# Editing an antibody Fv against acyl carrier protein

The target is acyl carrier protein: MSIEERVKKIIVEQLGVKEEDVKPEASFVEDLGADSLDTVELVMALEEEFDIEIPDEEAEKITTVQSAIDYVQNNQ

The starting Fv, numbered sequentially along each chain: VH: QVQLQQSGPELVKPGASVKMSCKASGYDFRYHVMGWVKQRTGQGLEWIGEIVLLFNEVYYNEKFKDKATLTADKSSNTAYMQLSSLTSEDSAVYFCARLEVRGNRALGYWGQGTTVTVSS VL: DIELTQSPASLSASVGETVTITCRASGNIGDSLAWYQQKQGKSPQLLVYKASNLADGVPSRFSGSGSGTQYSLKINSLQPEDFGSYYCQHYESPTSITFGGGTKLEIK

Computed backbone of the complex, before any changes:
């Protein structure tokens, strides 16, 4: 599975949203209904899936589906 | 093991401020949310608010937004609550509690409480 | 905002009895309900999360049930250490966490 497909699956699972709603530009908070706890859980799930550590400063920038994909792709 | 160690009791005068601490150990502080709960003697539990450590975001119950200030120091794994303009209504035990992150919205771990007594 | 109505406010029971405490939500909250035990002079302790899941270390004589707007905490075969106060709780949002009014369980 591609990085994009794996990230999308995590978002669907963590946020309980439909796969069709997980568009590149979708904001986790504004478009996908995430709260602060959901976004913490999403960051943790990304770190676990891809075996990476996301610094706090970088985690603050992960606000959209595409930003999550981009971060993982650039930090493999 | 997870532990939340709160600062000791406070005896303060009306109109003053007090700042209490909640030191966390046994887990990765940055990945969690610290909540604060008030309990007056013989009464129930009231939610004050929470701080999301990863993002340094603070959320308050409307009743407490002009009373409480939540902060944290990630380097010392310590959360703080300051109460301002104290009145007798602020005399209570104040708990910190960790909100469970992984699929859970419950308060899984609690500090021992900090007793605040506002004396006239 | 969701309100939680907890009943009874107090309850007297003997060791070995089975008791049920109820919590009613003002609107549908699904499984987003937790139960806490607080012994006198101590901090609350999580008993049940997501309506029916026992927290680690909680004896199997405790059980949570319910969905929608009606929830119950059942304690089978009461032990001396079970006396104290019980609270239900719902997390709606970071600004709106609600506790029930509490149930004081006393030895008869």
């Amino acid at each position: 599975m591609s990085i994009e497909e794996r990230v999308k699956k995590i978002i669907v699972e963590q946020l309980g949203v439909k796969e069709e709603d997980v568009k590149p530009e979708a904001s986790f908070v504004e478009d996908l209904g995430a709260d602060s706890l959901d976004t913490v859980e999403l960051v943790m799930a990304l770190e676990e899936e891809f075996d990476i550590e996301i610094p706090d400063e970088e985690a603050e920038k992960i606000t959209t589906v595409q930003s999550a994909i981009d971060y993982v792709q650039n930090n493999q | 093991q997870v532990q939340l160690q709160q600062s000791g009791p406070e005896l303060v005068k009306p109109g003053a401020s007090v700042k209490m601490s909640c030191k966390a150990s046994g887990y990765d502080f940055r990945y969690h949310v610290m909540g604060w709960v008030k309990q007056r003697t013989g009464q129930g539990l009231e939610w004050i608010g929470e701080i999301v450590l990863l993002f340094n975001e603070v959320y308050y119950n409307e009743k407490f937004k002009d009373k409480a200030t939540l902060t944290a120091d990630k380097s010392s794994n310590t959360a703080y609550m300051q109460l301002s303009s104290l009145t007798s209504e602020d005399s209570a035990v104040y708990f910190c509690a960790r909100l469970e992150v992984r699929g859970n919205r419950a308060l899984g771990y609690w500090g021992q409480g900090t007793t605040v007594t506002v004396s006239s | 905002d969701i309100e939680l109505t907890q009943s009874p406010a107090s309850l007297s029971a003997s060791v070995g009895e089975t008791v049920t405490i109820t919590c009613r939500a003002s609107g549908n909250i699904g499984d987003s309900l937790a139960w806490y035990q607080q012994k006198q002079g101590k901090s609350p302790q999580l008993l049940v999360y997501k309506a029916s899941n026992l927290a680690d270390g909680v004896p199997s004589r405790f059980s949570g049930s319910g969905s929608g707007t009606q929830y119950s905490l059942k304690i089978n075969s009461l032990q001396p250490e079970d006396f104290g106060s019980y609270y239900c709780q719902h997390y709606e949002s970071p600004t709106s966490i609600t506790f029930g009014g509490g149930t004081k369980l006393e030895i008869k």

All structures here are computed rather than measured, so read every effect on binding as a prediction.

## 1. Heavy H32Q/light Y91R

Heavy H32Q/light Y91R ranks far higher than the starting design. Light Y91, in CDR-L3, has no lasting contact with the target. Arginine there forms a salt bridge with target D35, hydrogen-bonds to S36 and rests against L37, while heavy E50 gains a hydrogen bond to target S36.

Heavy position 32, in CDR-H1, makes no stable contact before or after. A positive charge beside an acidic loop is the likelier explanation, though the pairing leaves credit uncertain. Both edits carry forward in the running best.

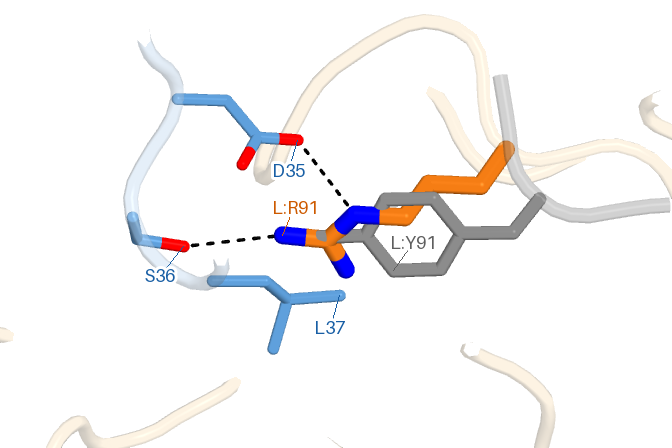
Light Y91R beside target D35, S36 and L37, with the old side chain gray, the new one orange and target residues blue. Dashes in these pictures mark polar contacts in a single prediction; some don't hold up in repeat predictions, and the text doesn't count them.

## 2. Heavy Y31R/R105Y

Predicted affinity decreases sharply with heavy Y31R/R105Y. In the running best, heavy Y31 in CDR-H1 lies against target V40, M44 and E47 and hydrogen-bonds to E47. Heavy R105 in CDR-H3 forms salt bridges with target D35, D38 and E41 and touches L37.

The variant cannot be placed reliably on the target, so its contacts are unknown. Removing either the ring or the charge could be responsible, and both edits are dropped.

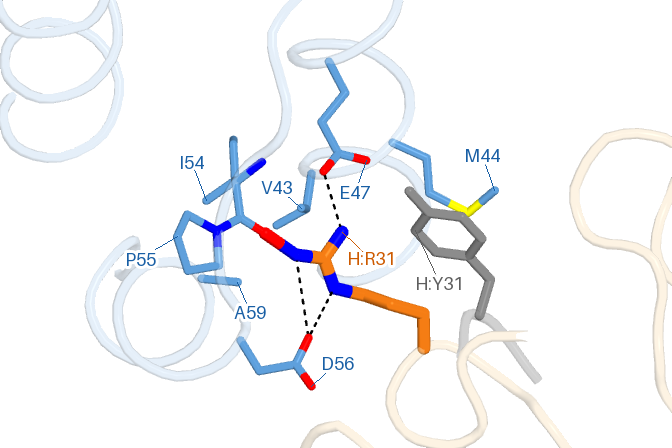
Heavy Y31R with target V43, M44, E47, I54, P55, D56 and A59.

## 3. Heavy V52A

Heavy V52A is predicted to bind more weakly than the running best. Valine and alanine at this CDR-H2 position both just graze target S36 and V40, so the contacts do not explain the drop. Valine's extra bulk may support the loop, and it stays.

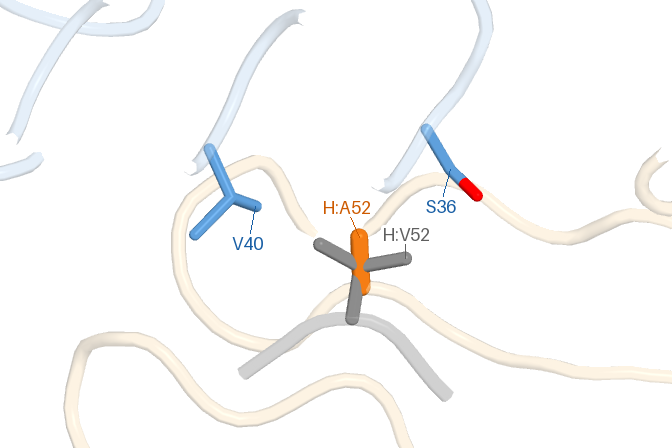
Heavy V52A near target S36 and V40.

## 4. Heavy F55L/Y59R

The CDR-H2 pair heavy F55L/Y59R ranks lower. Heavy F55 spreads across target T39, V40, V43, A59 and E60, whereas leucine reaches only T39 and A59. Heavy R59 replaces tyrosine's packing against target S36 with a hydrogen bond, but light R91 loses its own bond to that serine.

Poorer coverage of a largely nonpolar patch plausibly contributes, although either edit could be costly. Neither is kept.

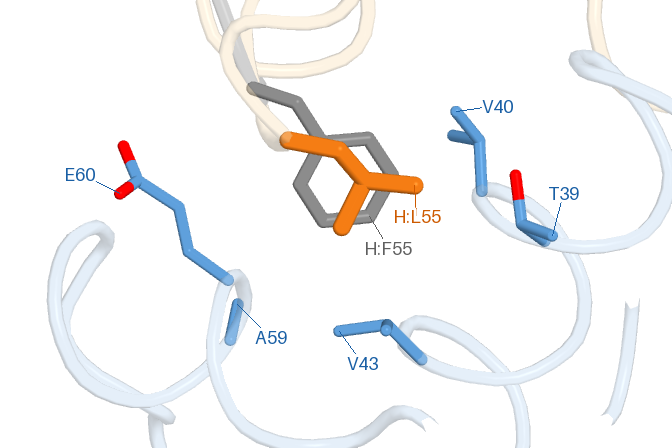
Heavy F55L with target T39, V40, V43, A59 and E60.

## 5. Heavy Y31K/Y59K

Heavy Y31K/Y59K is expected to reduce affinity. Heavy K31 makes a salt bridge with target E47, hydrogen-bonds to the I54 backbone and touches V43, but gives up tyrosine's contact with V40 and M44. Heavy K59 only brushes target S36.

Even on this acidic target, a new salt bridge apparently does not make up for the changes that come with removing both rings. The tyrosines remain.

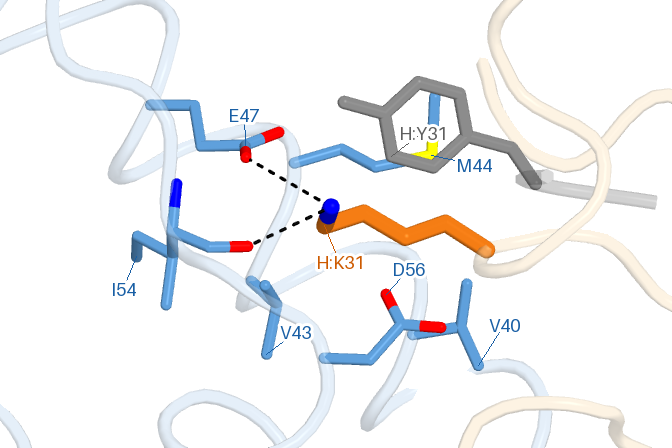
Heavy Y31K among target V40, V43, M44, E47, I54 and D56.

## 6. Heavy Y31W/light R91Y

With heavy Y31W/light R91Y, the design ranks far lower. Tryptophan covers target V40, V43, M44 and E47 but lacks tyrosine's hydrogen bond to E47. Back at tyrosine, light position 91 loses its bonds to target D35 and S36 and hardly reaches L37. The bond from heavy E50 to target S36 also disappears.

This fits an important role for light R91, though tryptophan may share the blame. Both edits are discarded.

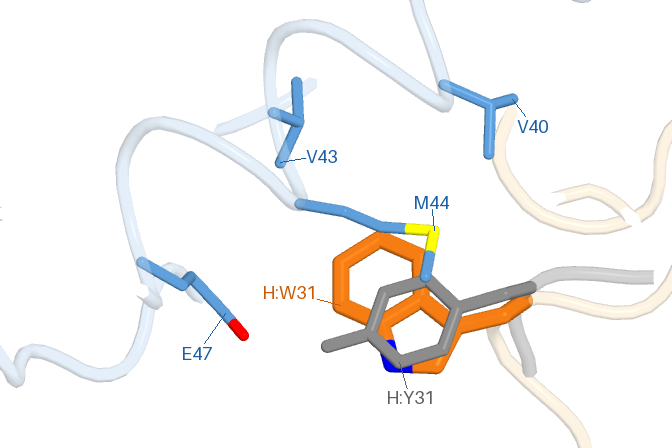
Heavy Y31W against target V40, V43, M44 and E47.

## 7. Heavy R102F

Heavy R102F leaves predicted affinity about the same. This CDR-H3 arginine lies along target E41 and M44 and forms a salt bridge with E48. Phenylalanine loses the bridge, keeps the packing and adds a backbone hydrogen bond with target E41.

Either the charge matters little here or the new bond compensates. The running best retains arginine.

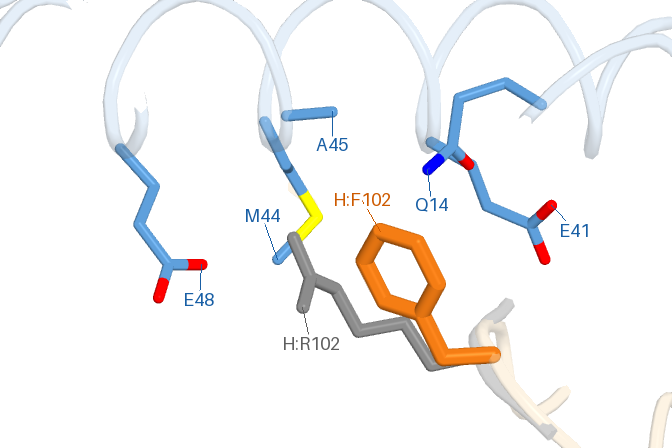
Heavy R102F near target Q14, E41, M44, A45 and E48.

## 8. Heavy L53I

Predicted affinity increases with heavy L53I. Neither side chain at this CDR-H2 position holds a contact with the target, although heavy R102 gains a salt bridge with target E41.

Isoleucine branches closer to the backbone and might steady the loop carrying heavy L54 and F55, but the contacts do not establish a cause. The edit joins the running best.

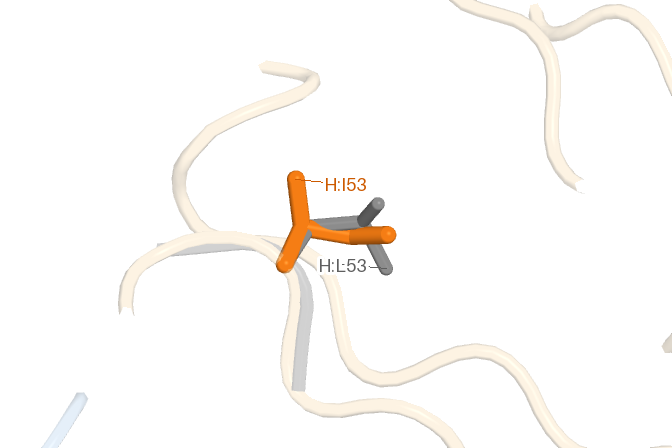
Heavy L53I, with no target residue close enough to draw.

## 9. Heavy V33F/R105H

Heavy V33F/R105H is predicted to bind much more weakly. In CDR-H1, phenylalanine extends valine's contact with target L37 to S36 and V40. Heavy H105 touches target L37 and hydrogen-bonds to E41, but arginine's salt bridges to D35, D38 and E41 are gone. Heavy R102 also loses hold of target E41, and heavy E50 of S36.

Histidine is shorter than arginine and mostly uncharged, so it probably suits this acidic cluster poorly. Crowding by phenylalanine could also contribute. Neither edit carries forward.

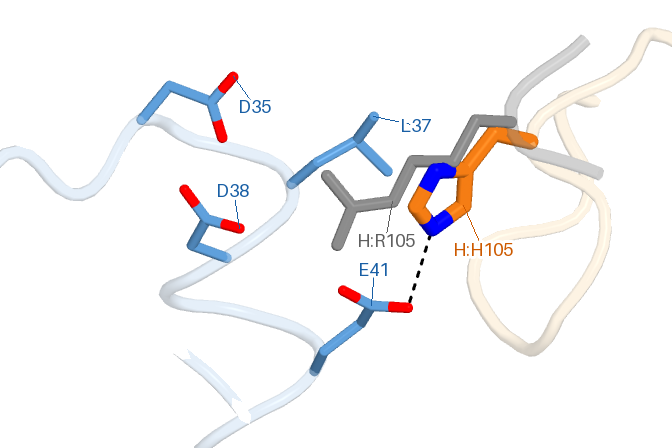
Heavy R105H with target D35, L37, D38 and E41.

## 10. Heavy N104T

Heavy N104T is expected to enhance affinity. This CDR-H3 position has no persistent target contact as either residue, and neighboring heavy R105 actually loses its salt bridge to target D35.

The contacts do not account for the gain, which might reflect loop shape. Threonine becomes part of the running best.

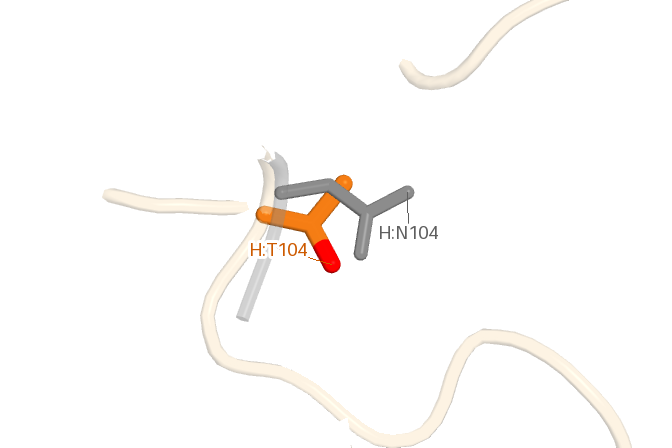
Heavy N104T, with no target residue within drawing range.

## 11. Heavy R105S

On its own, heavy R105S ranks far lower. Arginine lies against target L37 and D38 and forms salt bridges with D38 and E41, while serine merely skims L37. Packing by heavy F55, V101 and R102 thins as well.

This variant isolates position 105 and suggests that its long, positive side chain anchors the interface. Arginine stays.

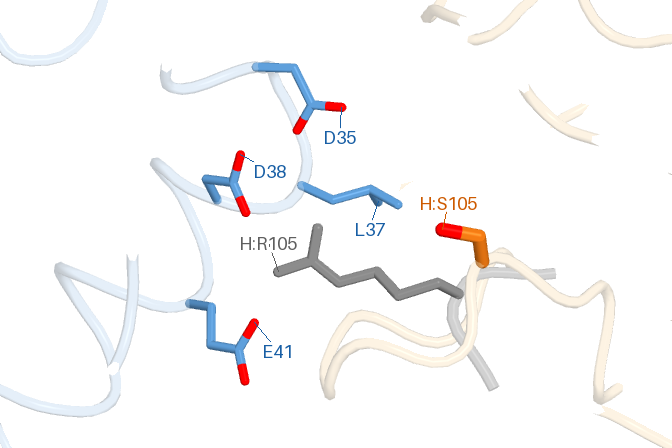
Heavy R105S beside target D35, L37, D38 and E41.

## 12. Heavy M34I

Heavy M34I ranks about level with the running best. Neither residue at this CDR-H1 position engages the target consistently, and one hydrophobic side chain seems to serve as well as the other. The edit is not adopted.

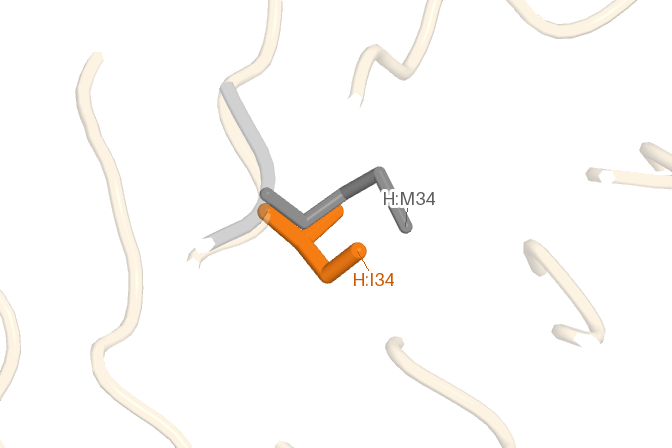
Heavy M34I, with no target residue near enough to show.

## 13. Heavy G103D

Predicted affinity is essentially unchanged by heavy G103D. Neither glycine nor aspartate at this CDR-H3 position settles against the target, which may be why a negative charge is tolerated. Heavy L99 loses contact with target L37 at no evident cost. Glycine remains.

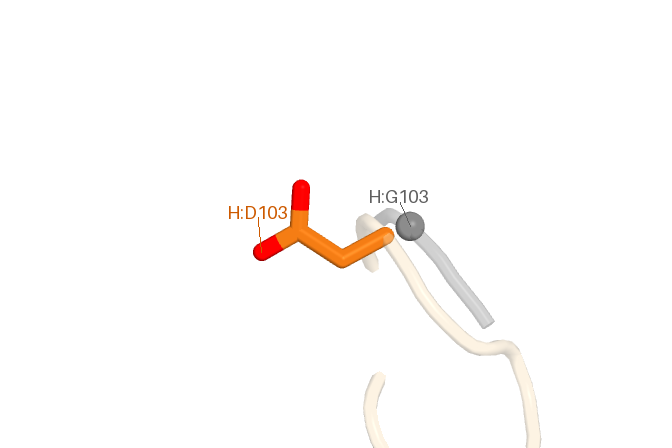
Heavy G103D, with no target residue close enough to appear.

## 14. Heavy L54F/Y59L

Heavy L54F/Y59L brings a large decrease in predicted affinity. In CDR-H2, heavy L54 touches target V43, and phenylalanine also reaches I54 and A59. However, heavy F55 loses contact with target E60, and heavy L59 scarcely meets S36, where tyrosine rested.

The added ring may disturb its neighbor, or the missing tyrosine may matter more. Both edits are set aside.

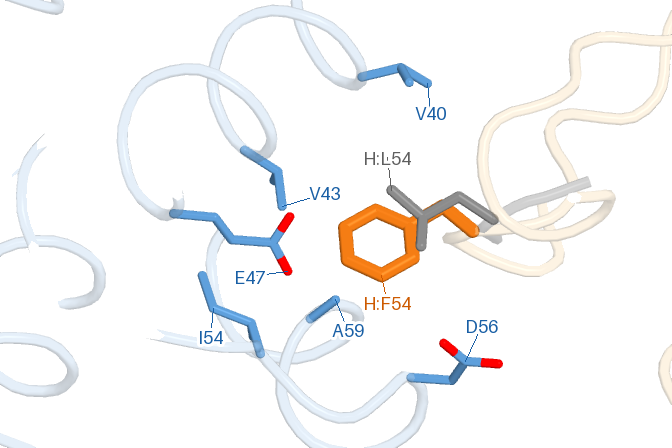
Heavy L54F among target V40, V43, E47, I54, D56 and A59.

## 15. Heavy V33I

Heavy V33I ranks about the same. Isoleucine keeps valine's contact with target L37 and adds S36 and V40, but heavy Y59 loses target S36 and heavy L99 loses L37. The gains and losses may cancel, and valine is retained.

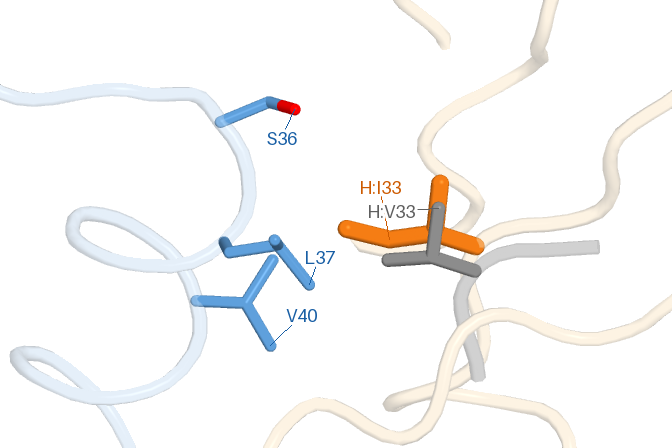
Heavy V33I against target S36, L37 and V40.

## 16. Heavy F55L/R105M

Heavy F55L/R105M is expected to reduce affinity greatly. Leucine shrinks phenylalanine's broad footprint to target T39 alone. Methionine only grazes target L37 and E41 and cannot form arginine's salt bridges. The bridges from heavy R102 to target E41 and from light R91 to target D35 also vanish.

Length without charge seems insufficient at heavy position 105, though the missing ring clouds that inference. Neither edit is kept.

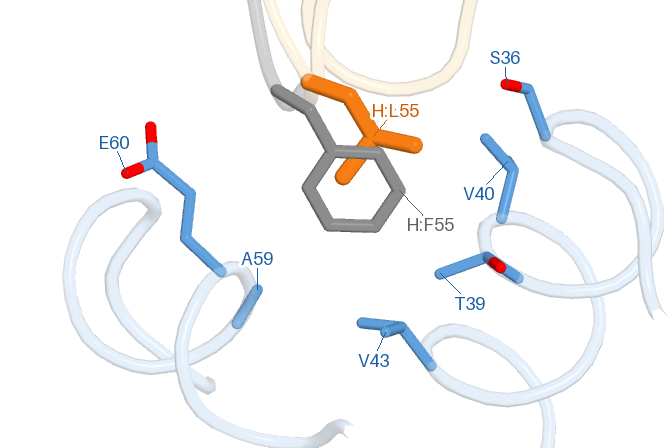
Heavy F55L with target S36, T39, V40, V43, A59 and E60.

## The final design

The overall best is variant 10, which carries heavy H32Q/L53I/N104T and light Y91R. It ranks far higher than the start, and its interface is modeled with confidence.

Its sequence: VH: QVQLQQSGPELVKPGASVKMSCKASGYDFRYQVMGWVKQRTGQGLEWIGEIVILFNEVYYNEKFKDKATLTADKSSNTAYMQLSSLTSEDSAVYFCARLEVRGTRALGYWGQGTTVTVSS VL: DIELTQSPASLSASVGETVTITCRASGNIGDSLAWYQQKQGKSPQLLVYKASNLADGVPSRFSGSGSGTQYSLKINSLQPEDFGSYYCQHRESPTSITFGGGTKLEIK

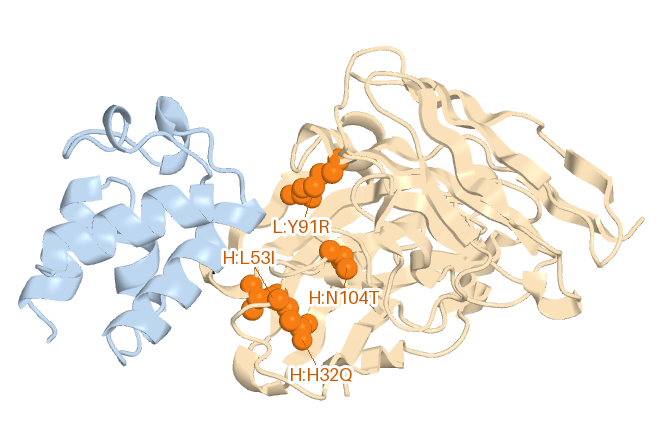
The final complex, with the target pale blue, the binder pale orange and side chains that differ from the start as orange spheres.

## What this target wants

The predictions favor arginines facing the target's acidic stretch: heavy R105 at D38 and E41, and probably light R91 at D35. Every variant replacing either ranks far lower, though only heavy R105 is tested alone. Heavy position 102 is more forgiving, accepting phenylalanine against target E41 and M44. Heavy R30 and K74 also meet acidic target residues, but are untested.

Beside these charges, the models favor aromatic cover: heavy Y31 over target V40, M44 and E47, heavy F55 across T39, V40, V43, A59 and E60, and heavy Y59 at S36. That evidence comes entirely from paired edits. Valine or isoleucine suits heavy position 33 against target L37. Away from direct contact, isoleucine at heavy 53 and threonine at heavy 104 each increase predicted affinity.

The predictions argue against neutralizing heavy R105 or light R91, trading those aromatic rings for charged or aliphatic side chains, and trimming heavy V52. Extra bulk for its own sake shows no predicted benefit, even when it reaches more of the target.